Nanobody recognition of a Burkholderiales thioredoxin

A phenylalanine, set in a strand between an arginine and a leucine, is the only aromatic residue of the site considered here. It belongs to the target, a thiol reductase thioredoxin from Burkholderiales, and the binder is a nanobody (VHH).

Target sequence: MPSLNSDKKSWWMLCLCAEWCNVCRALRPEFESLATDWPHIRFAWVDVEDEEALVGELEIETFPTLLIGDADEVRFLGPVQPRAQVLARLLAGLTSGDGVALDDSLALAALKAVIQSRG

Starting nanobody: QLQLQESGPGLVKPSETLSLTCTVSGGSVLSDDSYLSWIRQPPGKGLEWIGHIFYIGVTRYNPSLKNRVTISVDTSKNQFSLKLSSVTAADTAVYYCARIDLLSLKIDSRGQGTLVTVSS

Predicted complex (target, then binder):
């Protein structure tokens, strides 16, 4: 059984949103509730306008957008349908360990900044 | 069963635009459970992500290639394409189109690859 409690590679799921986005506000409670089902995965809600320093030069065109990865690599950056069951399926897929890494230095910088701030 | 096939010129002159097309068969080029990606492998090196496009038309590009890359979709032809401008010898690579499943984040279909050489 793969260990979800690896000390070296904690997975993070970031939801990138803005306060004015109604879809984001509706999704947030479900996002936070989902975290209780996945205690070995770190969840963070990031308002890209309020927390510009964490986001840096990363530009997000649509909300909600997920950023998924660990301190070493980004595995996903993209828009998602704002439903908890889609997020849950993504989390189940991550436990397989076979995802394709994205070579996106701006996304990795943002992910690292959140990990350092919230970790 | 969804299949992907790259096409385009195998030889491109420096400073010109590399243009490739990926034809999708056995399924739609746009699907809300997947996204489409261009990847390349320079000689003797690992795979390098170029960019991808999602079903809602949002694109994301490798920052190292930034203003040189355009990915687009033509739903009437069930194709998506790559344009990489101002090429140099460093852009010589085998280019692949791929479909990534959003639920597993794994490649579920990939083309055979096409070698593009940048040379005078």
């Amino acid at each position: 059984m793969p260990s979800l409690n690896s000390d070296k590679k904690s997975w993070w799921m970031l939801c990138l949103c803005a306060e004015w986005c109604n879809v984001c506000r509706a999704l947030r409670p479900e996002f936070e509730s989902l975290a209780t089902d996945w205690p070995h995965i770190r969840f963070a809600w990031v308002d890209v306008e309020d927390e510009e320093a964490l986001v840096g030069e990363l530009e997000i065109e649509t909300f909600p957008t997920l950023l998924i990865g660990d301190a070493d690599e980004v595995r996903f950056l993209g828009p998602v349908q704002p439903r908890a069951q889609v997020l849950a399926r993504l989390l189940a897929g991550l436990t397989s360990g076979d995802g394709v890494a994205l070579d996106d230095s701006l996304a990795l910088a943002a992910l690292k900044a959140v990990i350092q701030s919230r970790g | 069963q969804l299949q992907l096939q790259e096409s385009g010129p195998g030889l491109v002159k420096p400073s010109e635009t590399l243009s490739l097309t990926c034809t999708v068969s056995g399924g739609s080029v746009l699907s809300d459970d997947s996204y489409l990606s261009w990847i390349r492998q320079p000689p003797g090196k690992g795979l390098e992500w170029i960019g991808h496009i999602f079903y809602i038309g949002v694109t994301r590009y490798n920052p190292s290639l930034k203003n040189r890359v355009t990915i687009s979709v033509d739903t009437s032809k069930n194709q998506f394409s790559l344009k990489l401008s101002s090429v140099t010898a460093a852009d010589t690579a085998v280019y692949y189109c791929a479909r990534i499943d959003l639920l597993s984040l794994k490649i579920d279909s990939r083309g055979q690859g096409t070698l593009v050489t940048v040379s005078s």

Every verdict on binding comes from a predicted interface, so structures and outcomes alike are computed, not measured. Each candidate is made from the incumbent, the best design so far, and compared with it. Substitutions are always in the binder, and numbering runs sequentially along each chain rather than by an antibody scheme. The first incumbent is the starting nanobody, which cannot be placed reliably on the target.

Candidate 1. L103→Q + L105→D replaces two CDR3 leucines, whose partners are unknown, with an amide and an acid. The candidate is predicted to bind worse, and its position is also uncertain. Removing nonpolar surface may leave the loop less to bury, and aspartate is especially costly to take out of water.

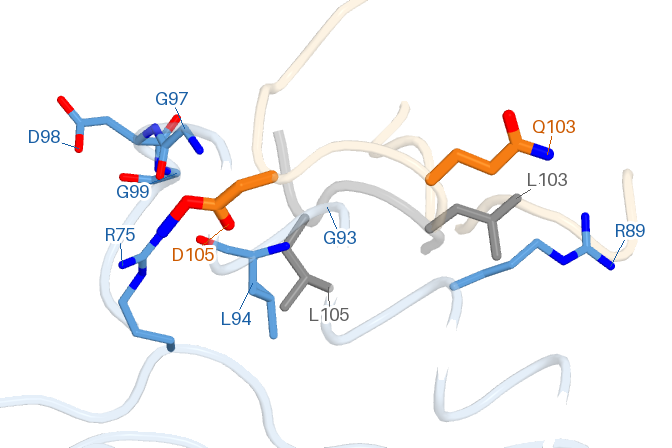
L103→Q + L105→D is shown near target R75, R89, L94 and D98, with old side chains gray, new ones orange and target residues blue. Here and below, any dashes link polar atoms that lie close in one sampled model; the discussion ignores those that don't recur across predictions.

Candidate 2. R60→T + Y61→H shortens two adjacent CDR2 side chains with no established contacts and removes a positive charge. Predicted affinity is lower. No dependable arrangement of the chains emerges, so contacts cannot explain the loss.

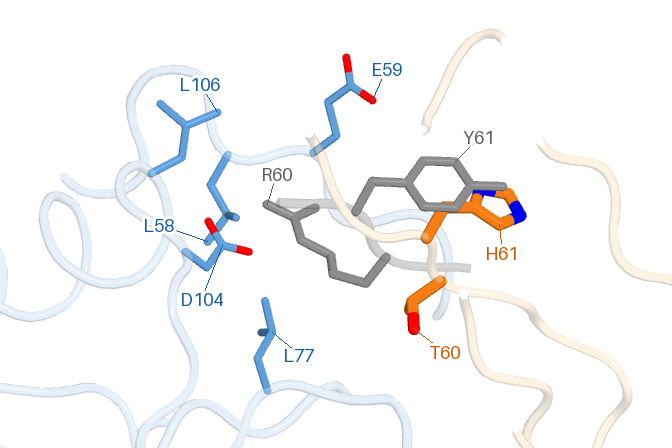
R60→T + Y61→H appears with target L58, E59, L77 and D104.

Candidate 3. R60→E + L103→I reverses a CDR2 charge and moves the branch of a CDR3 side chain closer to the backbone. Neither original residue has a known partner. The modelled interaction gets weaker, and the binder remains unplaced. Both candidates lacking R60 lose ground, which hints that the arginine is useful, although each carries a second substitution.

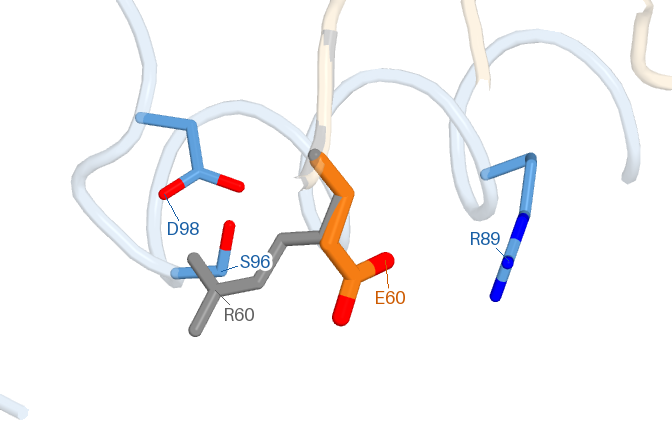
R60→E is drawn with target R89, S96 and D98, the old binder laid onto the new pose.

Candidate 4. Y55→R + L105→M trades a CDR2 aromatic ring for a cation and a CDR3 leucine for flexible methionine, at positions with undefined contacts. The pair is predicted to be harmful. Methionine preserves nonpolar character, but without a trustworthy structure its effect cannot be separated from that of the added charge.

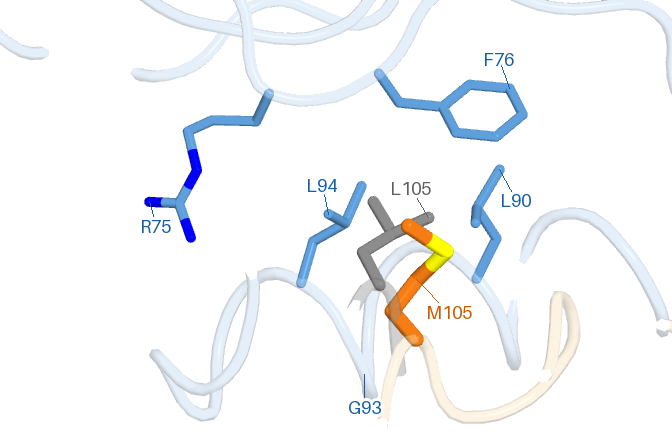
L105→M is shown among target R75, F76, L90 and L94.

Candidate 5. H52→W + V58→I enlarges two CDR2 residues whose surroundings on the target are unresolved. This candidate is predicted to bind worse and finds no settled orientation. Extra hydrophobic bulk generally pays only where a matching surface can receive it, which may not be the case here.

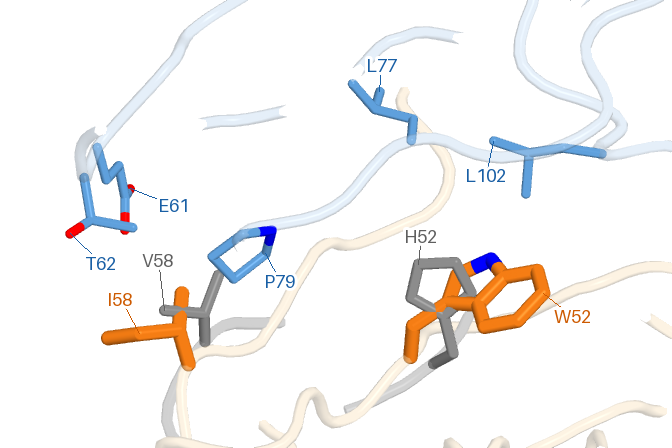
H52→W + V58→I appears beside target E61, L77, P79 and L102.

Candidate 6. D32→E + I56→D lengthens an acid in CDR1 and introduces another in CDR2, again at positions without assigned contacts. Predicted affinity is lower, and the geometry stays uncertain. Added negative charge might suit this acid-rich target poorly, but no particular repulsion can be identified.

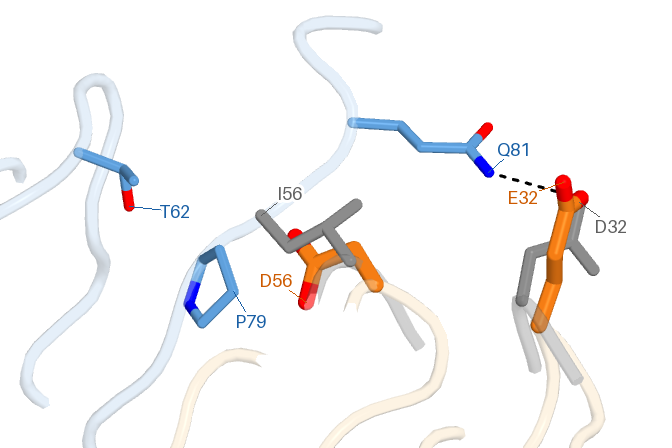
D32→E + I56→D is drawn with target T62, P79 and Q81.

Candidate 7. Y55→N + S104→N puts asparagine in place of a CDR2 tyrosine and a CDR3 serine, neither with a known role in binding. The modelled interaction gets weaker, with no reliable contacts to say why. Loss of the tyrosine ring is shared with candidate 4 and is one possible cause.

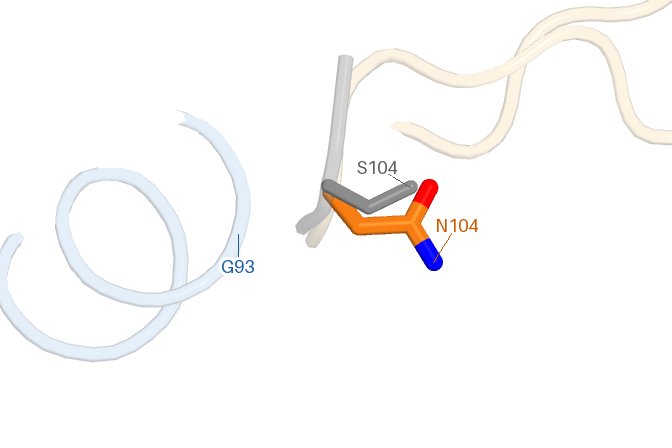
S104→N is shown with target G93.

Candidate 8. F54→V + V58→M removes a ring from CDR2 and lengthens a nearby aliphatic side chain. What the original residues touch is undetermined. The substitutions are predicted to be harmful, and the complex remains ill defined. Both positions stay nonpolar, so shape may matter here as well as hydrophobicity.

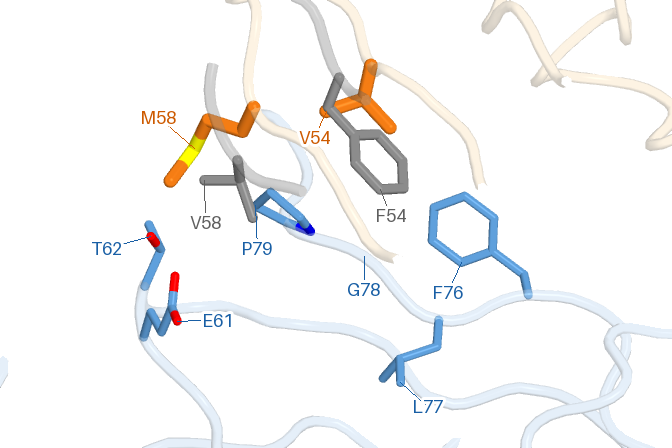
F54→V + V58→M appears with target E61, T62 and F76 through P79.

Candidate 9. F54→W + S104→K enlarges the same CDR2 ring and gives CDR3 a long, charged side chain, with no prior contacts available for comparison. The result is predicted to bind worse. Either larger residue could be hard to accommodate, but the model is too uncertain to show it.

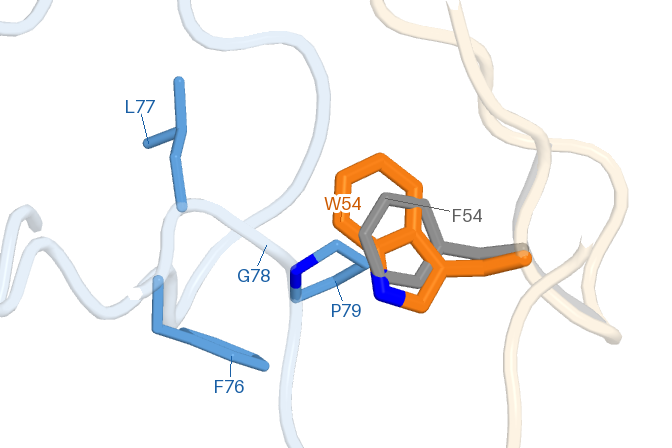
F54→W is drawn beside target F76, L77, G78 and P79.

Candidate 10. F54→Y + V58→F adds a hydroxyl to one CDR2 residue and makes another aromatic, both without established partners. Predicted affinity is lower, and no firm binding mode appears. Valine, tryptophan and tyrosine at position 54 have all accompanied losses, which suggests a preference for phenylalanine without isolating one.

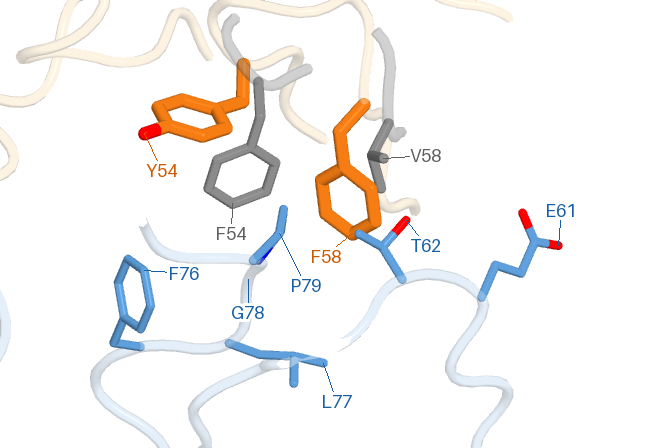
F54→Y + V58→F is shown near target E61, T62, F76 and P79.

Candidate 11. L103→Q + S104→G makes one CDR3 residue polar and strips the side chain from its neighbor, neither having known contacts. The candidate is predicted to bind far better and becomes the incumbent, now with a well-defined position on the target. The backbone of binder G104 hydrogen-bonds to target R75 and to the backbones of target R89, L90 and A92, where a helix gives way to a loop. Binder Q103 only grazes target R89 and A92. Glycine's small size and conformational freedom plausibly let the main chains meet. Q103 brought no gain alongside D105 in candidate 1, which also points toward glycine, although neither substitution is tested alone.

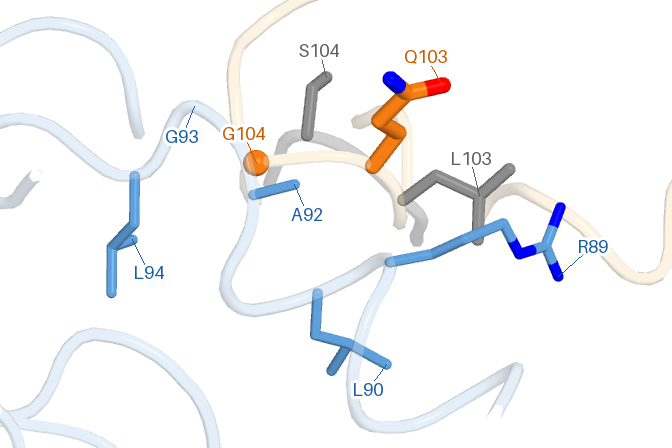
L103→Q + S104→G appears with target R89, L90, A92, G93 and L94.

Candidate 12. Y35→F + I100→P alters a CDR1 tyrosine that rests against target F76 and a CDR3 isoleucine that lightly brushes target V100. The modelled interaction gets much weaker, and the defined placement is lost. Proline removes a backbone hydrogen-bond donor and may distort the base of CDR3. Phenylalanine keeps the ring, but a role for the missing hydroxyl cannot be excluded.

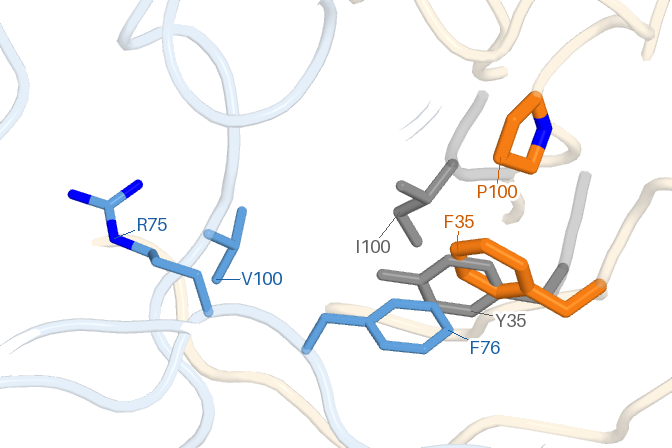
Y35→F + I100→P is drawn with target R75, F76 and V100.

Candidate 13. D32→H + I107→S changes a CDR1 aspartate that hydrogen-bonds to target Q81, and a CDR3 isoleucine that lies against target G99 and V100 while bonding backbone to backbone with target D98. Predicted affinity is far lower, and no new contacts can be trusted. Serine could in principle keep the backbone bond, but it offers little of the nonpolar packing that may hold that bond in place. Losing the aspartate's hydrogen bond may also contribute.

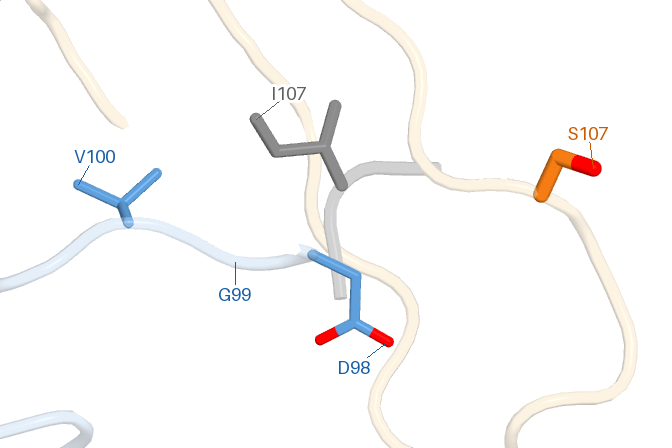
I107→S is shown with target D98, G99 and V100, the variant laid onto the earlier design's pose.

Candidate 14. V58→L + K106→R extends a CDR2 valine that touches target P79 and exchanges a CDR3 lysine that lies against target D98. The pair is predicted to be helpful and is carried forward in the new incumbent. Binder L58 keeps the contact with target P79 and also reaches target E61, while binder R106 stays against target D98 and gains a salt bridge to it. Elsewhere, framework W49 loses its contact with target D104. Leucine's longer reach and the good fit of a guanidinium group to a carboxylate are both plausible reasons, and their shares cannot be separated.

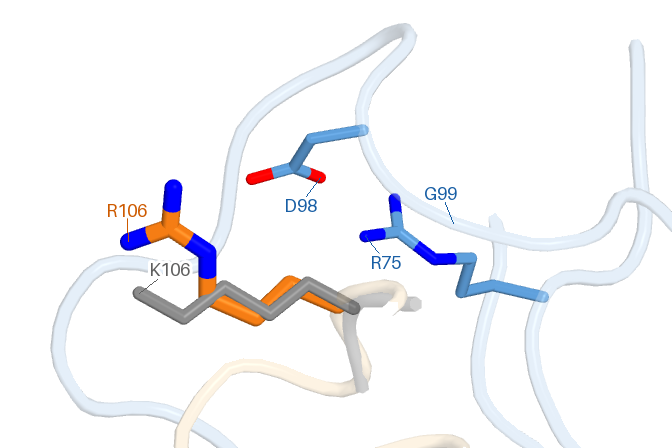
K106→R appears beside target R75, D98 and G99.

Candidate 15. L102→G + R106→E removes a CDR3 leucine in marginal contact with target F76, R89 and L90, and reverses the charge paired with target D98. This candidate is predicted to bind far worse and has no reliable orientation. Glutamate would probably repel the target aspartate. Glycine may also loosen the loop, since a side chain with little direct contact can still support its shape.

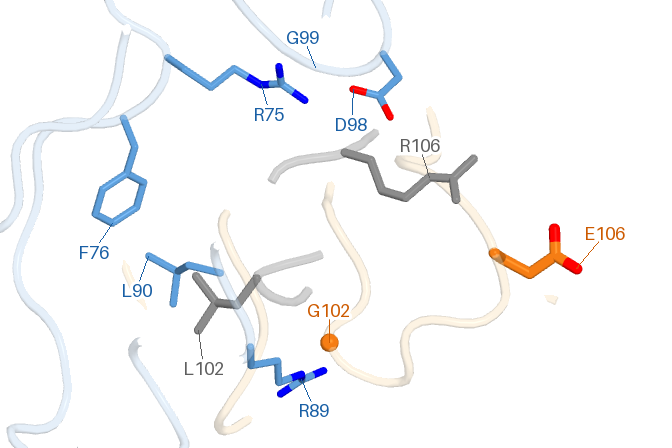
L102→G + R106→E is drawn with target F76, R89, L90 and D98, the variant laid onto the earlier design's pose.

Candidate 16. Q103→V + G104→Y replaces the CDR3 glutamine that now leans on target R89 and the glycine whose backbone bonds to target R75, R89, L90 and A92. Predicted affinity is much lower, and the binder can no longer be placed with confidence. A tyrosine ring probably cannot fit where the backbones approach so closely. That reading agrees with the poorer showing of serine, asparagine and lysine at position 104, though valine may add a penalty of its own.

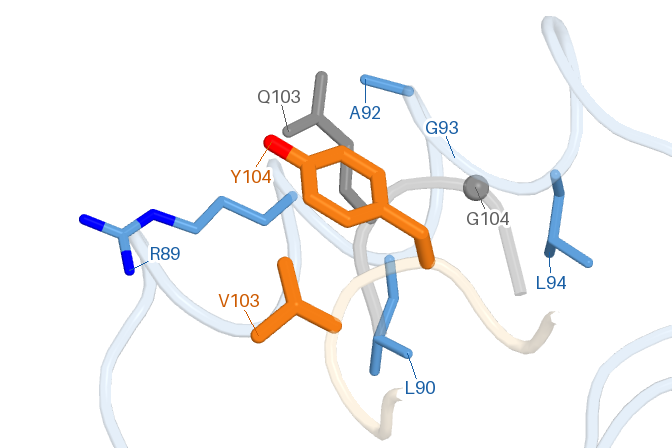
Q103→V + G104→Y is shown among target R89, L90, A92, G93 and L94.

Candidate 17. Y35→M + L58→E exchanges the CDR1 ring on target F76 for a flexible chain, and the CDR2 leucine on target E61 and P79 for an acid. The modelled interaction gets far weaker, leaving no credible contacts. A carboxylate beside target E61 would be expected to meet repulsion, and methionine lacks tyrosine's flat packing face. Either could account for the loss.

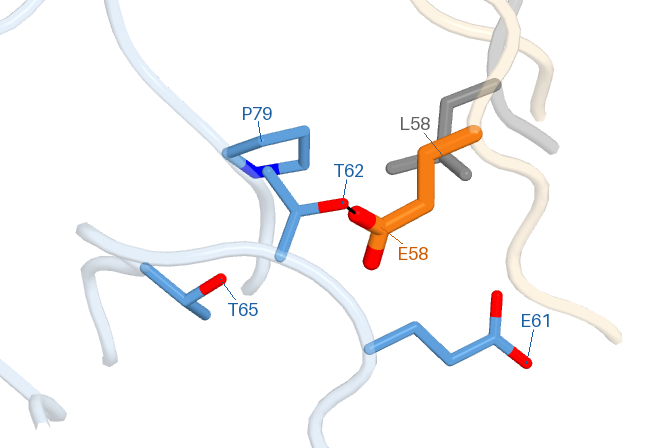
L58→E appears with target E61, T62, T65 and P79.

The best design overall is candidate 14. It carries V58→L + L103→Q + S104→G + K106→R, has a confidently modelled interface, and is predicted to bind far better than the starting nanobody.

Final nanobody: QLQLQESGPGLVKPSETLSLTCTVSGGSVLSDDSYLSWIRQPPGKGLEWIGHIFYIGLTRYNPSLKNRVTISVDTSKNQFSLKLSSVTAADTAVYYCARIDLQGLRIDSRGQGTLVTVSS

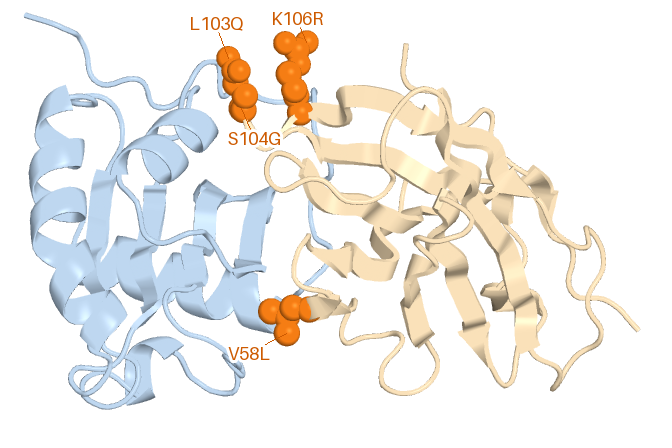
The whole final complex is shown with the target pale blue, the binder pale orange and the side chains that differ from the start as orange spheres.

The predictions favor a CDR3 that brings its backbone right up to the target. Glycine at binder position 104 meets target R75 and the end of the helix at target R89 and L90, with binder Q103 alongside. Binder L105 settles among target I68, R75, F76, L90 and L94, a setting suited to a nonpolar side chain. Binder R106 supplies a positive charge for target D98, and binder I100 and I107 provide aliphatic cover for target V100.

Along the target strand from F76 to P79, the favored binder presents rings at Y35 and F54 and aliphatic side chains at I56 and L58. Binder R60 lies against target L77 and hydrogen-bonds to the backbone of target E59. The target loop from V100 to D104 is met by binder H52 and by framework I39, W49, N62 and P63, although these framework positions are untested.

The predictions disfavor a side chain at binder position 104, acids at 56, 58, 60, 105 or 106, proline at 100, and replacement of Y35, F54 or I107. Because every substitution comes paired with another, these are inferences about single positions. Taken together, they favor close backbone contact, nonpolar packing around target F76, P79 and V100, and an arginine facing target D98.